A binder that docks against a β-sheet must satisfy polar backbone groups while fitting the hydrophobic side chains beside them. The site considered here, on a bacterial DUF4288 domain-containing protein, poses this problem with a surface of strands bordered by loops and a stretch of helix. All structures and binding effects below are computed, and none has been measured.

Target sequence: MNSYSVRCIFEVPKEHSNKSAFLYEERITIWRAKDIDEAIDKAAEEAEIYADSNSLSYTGLAQAYWMFTKTDLDGVEVFSLMRESGLKTDDYLDAFFSTGNERQKGMDLPEPL

Starting minibinder, 73 residues: MVKLTGYLPETDEEFEKEVPESYLKNLMAQIVEDEDGDPVLQILAIDPDDPTKRIVLAAIHEEYGFKPHFIVQ

Computed backbone of the complex, before any changes:
């Protein structure tokens, strides 16, 4: 078992912004898993539950990173960040979460080289 | 540079820090040990083009339940 951190991105209802901009939440959770693919699956399942419970819309993006130092944290949120953007979901994800080094699920971002 | 504002539950304090906007594309969580060997959770903002350039946004003892939340201004 290893430790993984996973980033998930959510859309926040536009009503709260009172602007023509869109509002997004970036959320990082930590998981115990046998490999990075299991960590992604666990985090994506939790993200659906989280979004439903909080009246958010899950974008489907989950990006996982292996943690060198192991931790006992499992299914625990450790960070959140709110960001306004004029970009719609697909463009927002491409602009801010496509560095080329991510292990991810839920977003097909075919970038020409 | 963009401004992050937020709340650090561990210290019950408002937080404000300026970071390069490009660093916000590469937020990472890691565990390090402090001088006493106690685990500390760090939230890092790392230049995606130069991993030696980074800012520690928050450092939290790993006792659970202390999670920063920020807003980009």
């Amino acid at each position: 078992m290893n430790s993984y951190s996973v980033r998930c991105i959510f859309e926040v209802p536009k009503e709260h912004s009172n602007k023509s901009a869109f509002l997004y939440e970036e959320r990082i959770t930590i998981w115990r898993a046998k490999d990075i693919d299991e960590a992604i699956d666990k985090a994506a399942e939790e993200a659906e539950i989280y979004a439903d419970s909080n009246s958010l819309s899950y974008t489907g993006l989950a990006q996982a990173y292996w943690m060198f130092t192991k931790t006992d944290l499992d299914g625990v949120e450790v960070f959140s960040l709110m960001r306004e953007s004029g970009l719609k979901t697909d463009d927002y994800l491409d602009a801010f979460f496509s560095t080329g080094n991510e292990r991810q699920k839920g977003m097909d971002l075919p970038e020409p080289l | 540079m963009v401004k992050l504002t937020g709340y650090l539950p561990e210290t019950d304090e408002e937080f404000e820090k300026e970071v390069p906007e490009s660093y916000l594309k590469n937020l990472m969580a890691q565990i390090v040990e402090d001088e006493d060997g106690d685990p500390v959770l760090q939230i890092l903002a790392i230049d995606p083009d130069d991993p030696t350039k980074r800012i520690v946004l928050a450092a939290i003892h790993e006792e659970y339940g202390f999670k920063p939340h920020f807003i980009v201004q």

Initially, the binder strand carrying Pro68, Phe70 and Val72 pairs with the backbone of target Ser80 and Met82, while binder Leu27, Ile43 and Phe70 gather around target Phe79. Each step mutates the binder, starting from the best design so far, and is judged against that design.

The first step puts valine in place of Leu27, a loop residue that touches target Phe79 and hydrogen-bonds through its backbone to target Arg7. Predicted binding is improved, and the mutation is kept. Valine preserves both contacts and adds target Ile28, suggesting that its compact, branched shape fits well here.

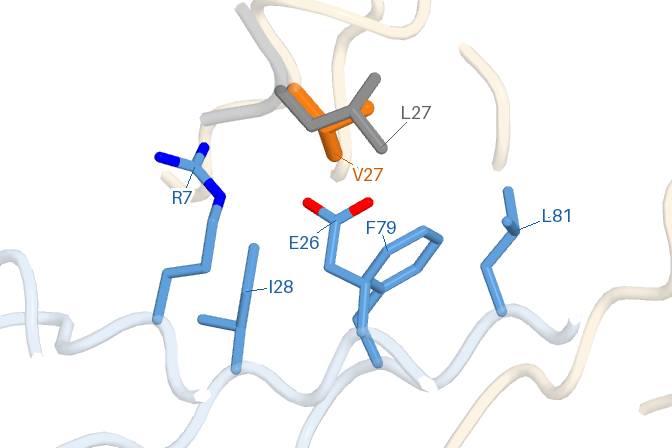
Valine (orange) in place of Leu27 (gray), with target Arg7, Ile28 and Phe79 in blue. Here and below, any dashes link polar atoms that lie close in one sampled model; the text counts only contacts that most of the models share.

Step 2 tries lysine in place of Ile43, a strand residue resting against target Val78 and Phe79. The variant is far less likely to bind, by the model, and cannot be placed reliably on the target. Burying a charge in this nonpolar patch is the probable cost.

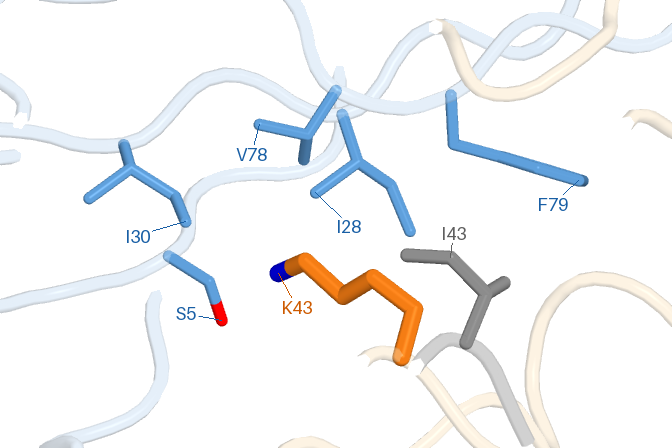
Lysine in place of Ile43, overlaid on the earlier pose, with target Ile28, Ile30, Val78 and Phe79.

Step 3 combines tyrosine in place of Leu24, which grazes target Glu26, Leu81 and Arg83, with serine in place of Phe70, which covers target Phe79 and Leu81. The pair is predicted to be strongly deleterious. No dependable pose emerges; loss of the phenyl ring may matter, but the two effects cannot be separated.

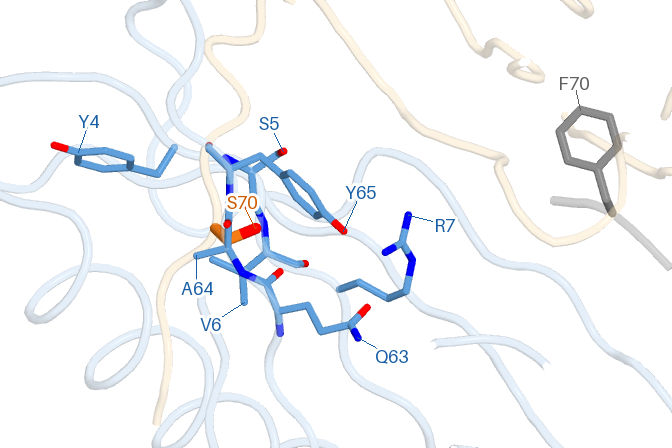
Serine in place of Phe70, overlaid on the earlier pose, with target Ser5, Arg7, Gln63 and Tyr65.

Step 4 puts leucine in place of Val27, beside target Ile28 and Phe79; leucine in place of Phe66, a loop residue skimming target Val78; and alanine in place of Pro68, which touches target Val78 and pairs with Ser80. This combination is computed to be favorable, and all three are carried forward. Ala68 now makes backbone hydrogen bonds with target Val78 as well as Ser80, binder Asn26 bonds to target Phe96, and binder Ala29 engages target Ser5 and Ile28, although binder Ile31 leaves target Thr69. Alanine has the amide hydrogen that proline lacks, which plausibly extends the strand pairing, but its contribution is not isolated.

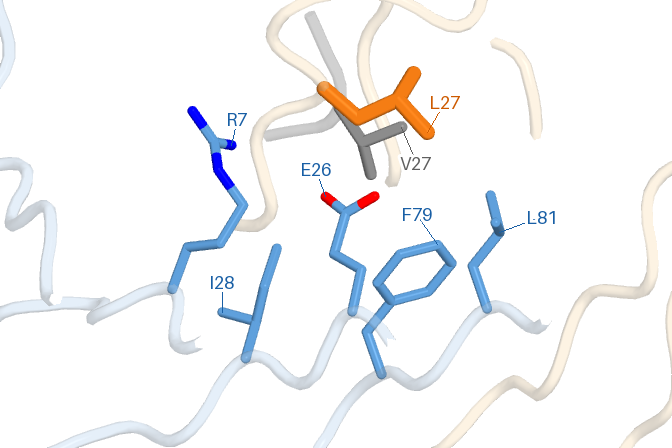
Leucine in place of Val27, with target Arg7, Ile28 and Phe79.

Step 5 introduces phenylalanine in place of Lys67, a loop residue salt-bridged to target Glu77, and tyrosine in place of Phe70, over target Phe79 and Leu81. Predicted binding is sharply reduced. Phe67 spreads along target residues 77 to 80, and Tyr70 keeps the old contacts. The lost charge pair or a poorly accommodated hydroxyl could be responsible.

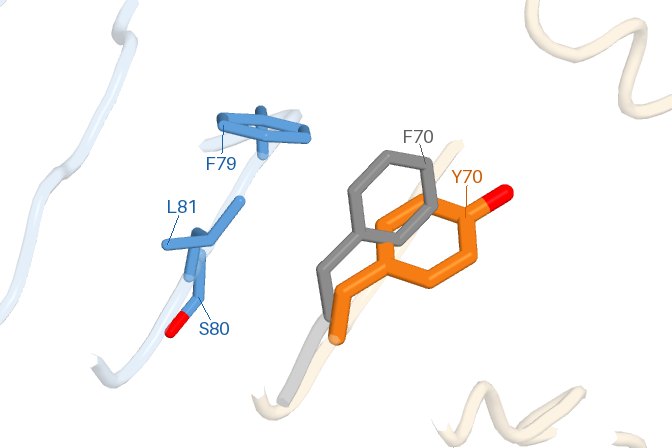
Tyrosine in place of Phe70, with target Phe79, Ser80 and Leu81.

Step 6 has tyrosine in place of Lys25, a loop residue against target Phe96; isoleucine in place of Leu66, near target Val78; and again tyrosine in place of Phe70. Together they are expected to hurt considerably. Ile66 meets target Val78 more fully, and the Tyr25 backbone bonds to target Arg7 and Gln63, but binder Asn26 and Leu27 lose their backbone bonds. Tyr70, shared with the previous step, is a suspect, though it is never tested alone.

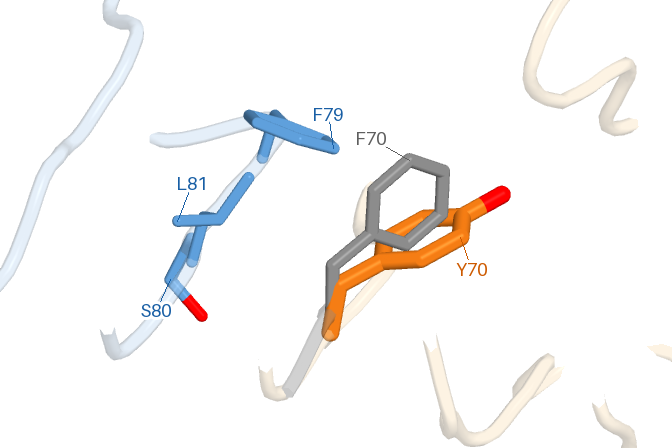
Tyrosine in place of Phe70, beside target Phe79 and Leu81.

Step 7 tests aspartate in place of Ile55, a strand residue with no persistent target contact. The mutation is computed to be highly unfavorable, leaving no credible docked arrangement. Interface contacts do not explain this; aspartate, charged and poorly suited to strands, may disturb the binder's own fold.

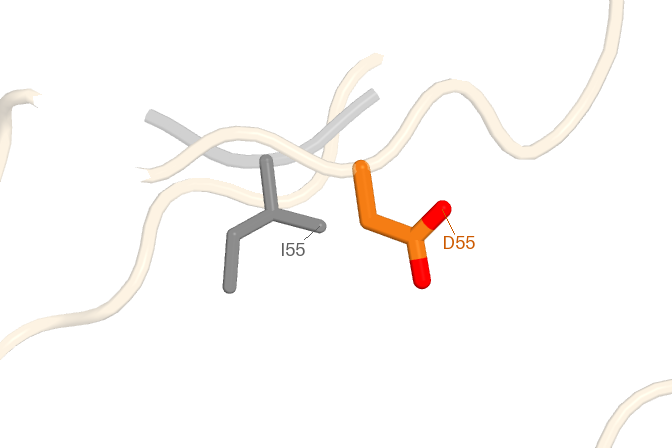
Aspartate in place of Ile55, with no target residue near enough to draw.

Step 8 brings glycine in place of Leu27 and leucine in place of Phe70, both neighbors of target Phe79, plus leucine in place of Ala29, a strand residue against target Ile28. By the model, this design is much less likely to bind. Gly27 retains only its backbone bond, Leu29 reaches target Phe79, and Leu70 keeps the ring's partners, while binder Ile31 loses target Ile30 and Leu73. Redistributing bulk may spoil the fit of the hydrophobic cluster.

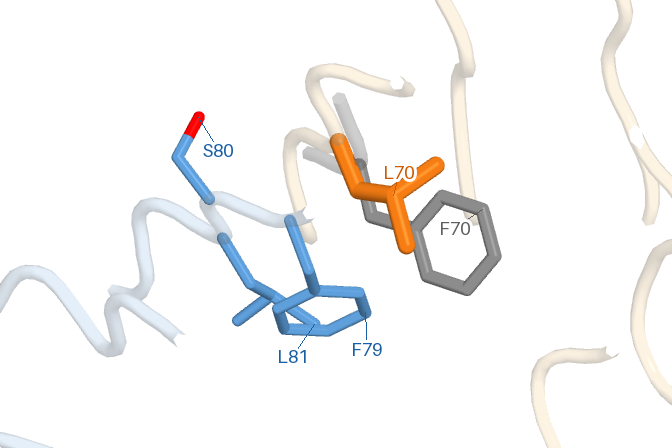
Leucine in place of Phe70, with target Phe79, Ser80 and Leu81.

Step 9 puts lysine in place of Leu24 and lysine in place of Asn26, whose backbones bond to target Arg83 and Phe96 respectively, and threonine in place of Val72, which lies against target Leu81 and Arg83. Predicted binding is greatly reduced, and the binder's placement becomes uncertain. Positive charges near target arginines, or added polarity beside target Leu81, are possible causes.

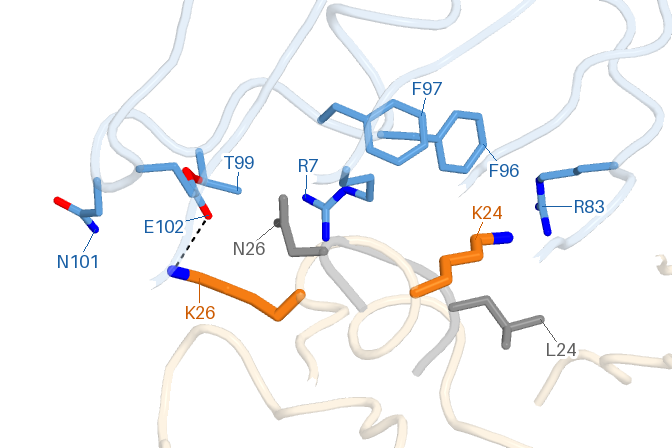
Lysines in place of Leu24 and Asn26, with target Arg7, Arg83 and Phe96.

Step 10 examines glycine in place of Phe70, whose ring sits over target Phe79 and Leu81. The mutation is predicted to be deleterious. Backbone pairing with target Ser80 and Met82 survives, but the side-chain contacts vanish and binder Asn26 and Leu27 lose their backbone bonds. Pairing alone apparently cannot make up for the ring.

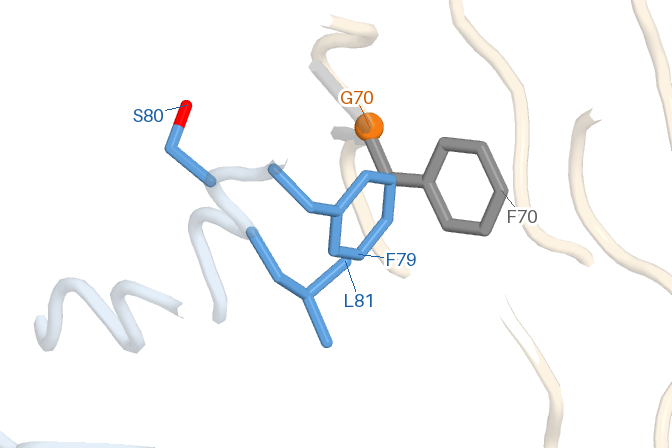
Glycine in place of Phe70, with target Phe79, Ser80 and Leu81.

Step 11 joins proline in place of Ile46 to aspartate in place of Ile55, both strand positions without lasting target contacts. These mutations are expected to hurt. Neither new residue engages the target, and binder Asn26 loses its bond to target Phe96. Weakened binder strands are plausible, although the contacts do not explain why the penalty is milder than with Asp55 alone.

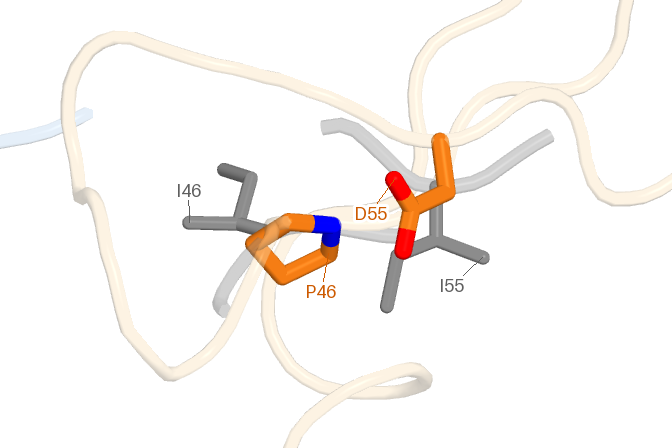
Proline in place of Ile46 and aspartate in place of Ile55, with no target residue close enough to show.

Step 12 uses proline in place of Ala68, paired with target Val78 and Ser80; isoleucine in place of Val72, against target Leu81 and Arg83; and asparagine in place of Gln73, which has no regular target partner. The set is computed to be very unfavorable. Positions 72 and 73 behave as before, but Pro68 forfeits the bond to target Val78, and binder Asn26 and Ala29 lose the contacts gained in step 4. This reversal is consistent with a role for the amide hydrogen at position 68.

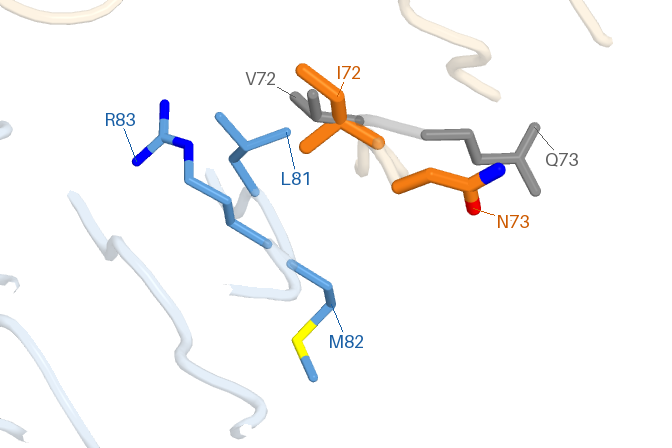
Isoleucine in place of Val72 and asparagine in place of Gln73, with target Leu81, Met82 and Arg83.

Step 13 sets glutamate in place of Lys25, which leans on target Phe96. Predicted binding is reduced. Glutamate still touches that ring, but neighboring binder Asn26 loses its backbone bond to the same residue. Reversing the charge may shift the loop.

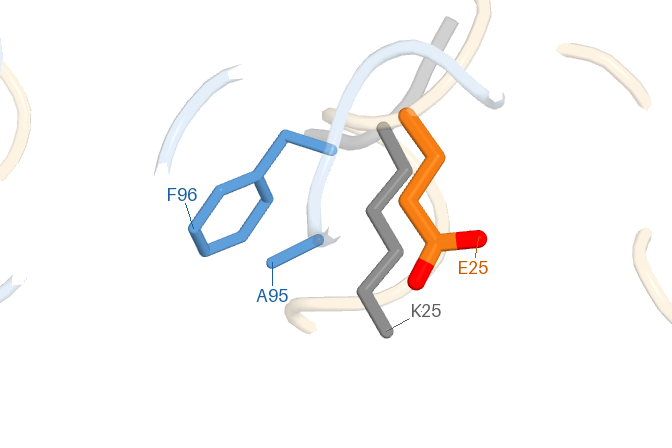
Glutamate in place of Lys25, with target Ala95 and Phe96.

Step 14 pairs asparagine in place of Glu21, a loop residue brushing target Phe96, with tryptophan in place of Leu27, next to target Phe79. The resulting design is less likely to bind, by the model. Asn21 makes no stable contact, while Trp27 adds target Leu81 and binder Asn26 gains target Arg7 and Thr99. These extra contacts do not explain the result, though the indole may be too bulky.

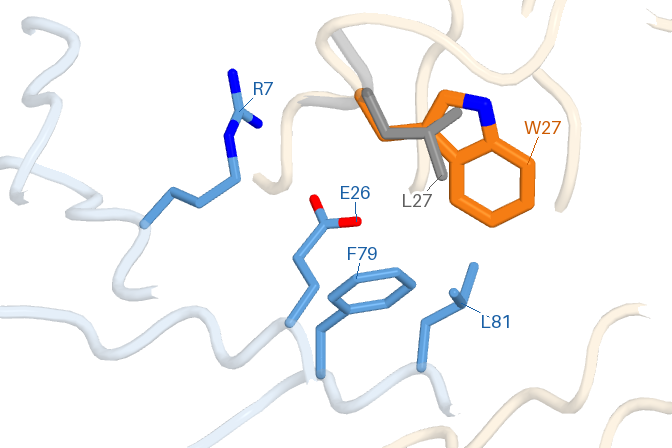
Tryptophan in place of Leu27, with target Arg7, Phe79 and Leu81.

Step 15 introduces isoleucine in place of Lys17 and glutamate in place of Pro39, two strand residues lacking consistent target contacts. The pair is predicted to be beneficial, and both are retained. Glu39 hydrogen-bonds to target Thr71, binder Leu24 settles against target Arg83, and Ile17 stays out of the interface. The new polar contact may contribute, as may better strand formation at either position.

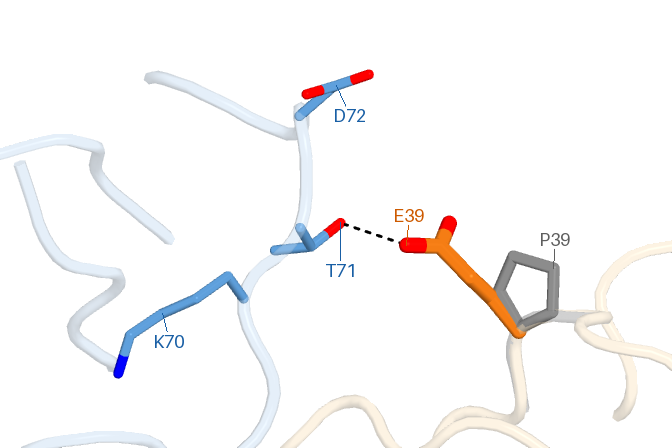
Glutamate in place of Pro39, with target Lys70, Thr71 and Asp72.

Step 16 tries isoleucine in place of Phe70, the partner of target Phe79 and Leu81. This is computed to be unfavorable. Isoleucine touches the same residues, yet binder Val72 loses its backbone bond to target Met82 and its contact with target Arg83. A β-branched side chain may seat the end of the strand less well than a flat ring.

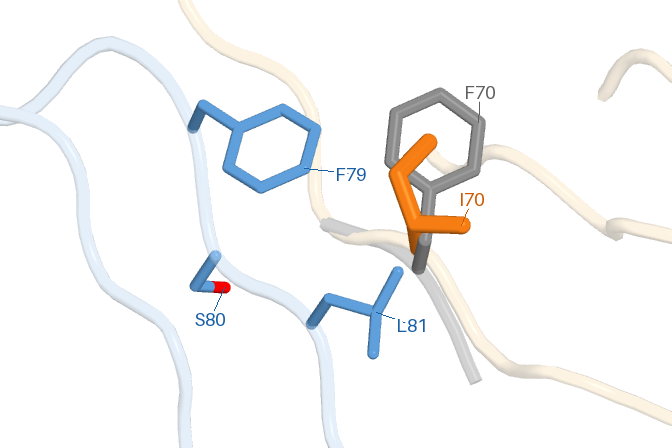
Isoleucine in place of Phe70, with target Phe79, Ser80 and Leu81.

Step 17 combines proline in place of Ala68, bonded to target Val78 and Ser80, with alanine in place of Phe70, over target Phe79 and Leu81. Predicted binding is severely reduced. The binder shifts on the target: both new residues touch target Phe79, but Pro68 lacks the bond to target Val78 and Ala70 no longer reaches target Leu81. Weaker pairing and thinner hydrophobic cover probably compound each other.

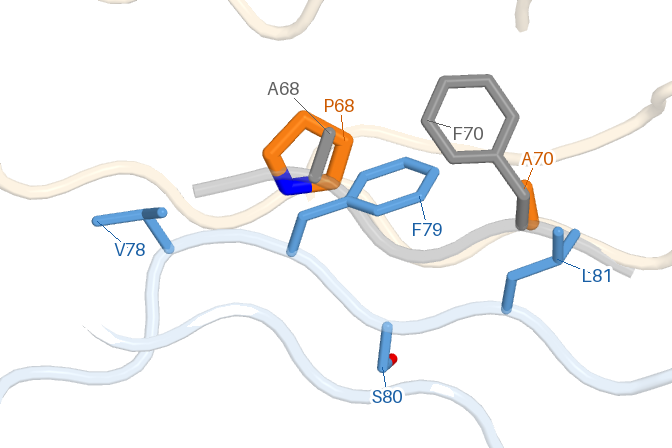
Proline in place of Ala68 and alanine in place of Phe70, with target Val78 through Leu81.

The best design overall comes from step 15 and is far more likely to bind than the starting design, by the model. It carries Ile17, Glu39, Leu66 and Ala68, with the original Leu27 restored.

Final sequence: MVKLTGYLPETDEEFEIEVPESYLKNLMAQIVEDEDGDEVLQILAIDPDDPTKRIVLAAIHEEYGLKAHFIVQ

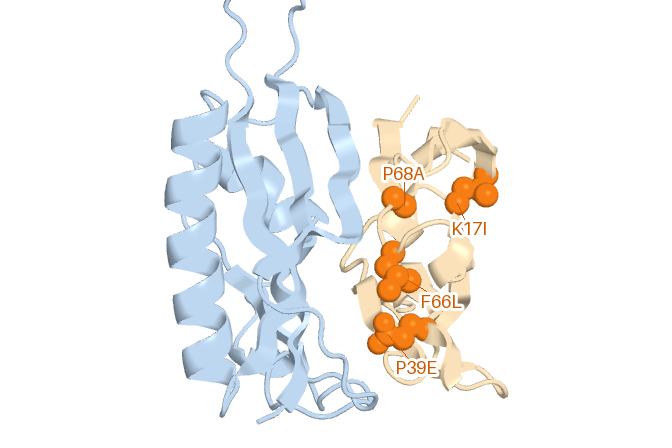
The final complex, with the target pale blue, the binder pale orange and side chains that differ from the start as orange spheres.

The predictions favor a binder strand that pairs with target Val78, Ser80 and Met82 through positions 68, 70 and 72. The best design has alanine at 68, with its backbone amide available, and a small hydrophobic valine at 72. At 70, phenylalanine is preferred to glycine and isoleucine, and no combination that replaces it improves predicted binding.

Around this strand, the model favors nonpolar side chains: binder Ile43 on target Phe79, Leu41 on target Val78, Ala29 on target Ile28, and Ile31 among target Ile30, Met67 and Leu73. Binder position 27 suits a moderate aliphatic residue, with valine ahead of leucine in the only direct comparison. At the rim, binder Lys25 is preferred to glutamate beside target Phe96, while Lys67 near target Glu77 and Glu39 at target Thr71 have support only from combined mutations. The predictions argue against charge at binder position 43, proline at 68, and aspartate at 55, even though that last position lies outside the interface.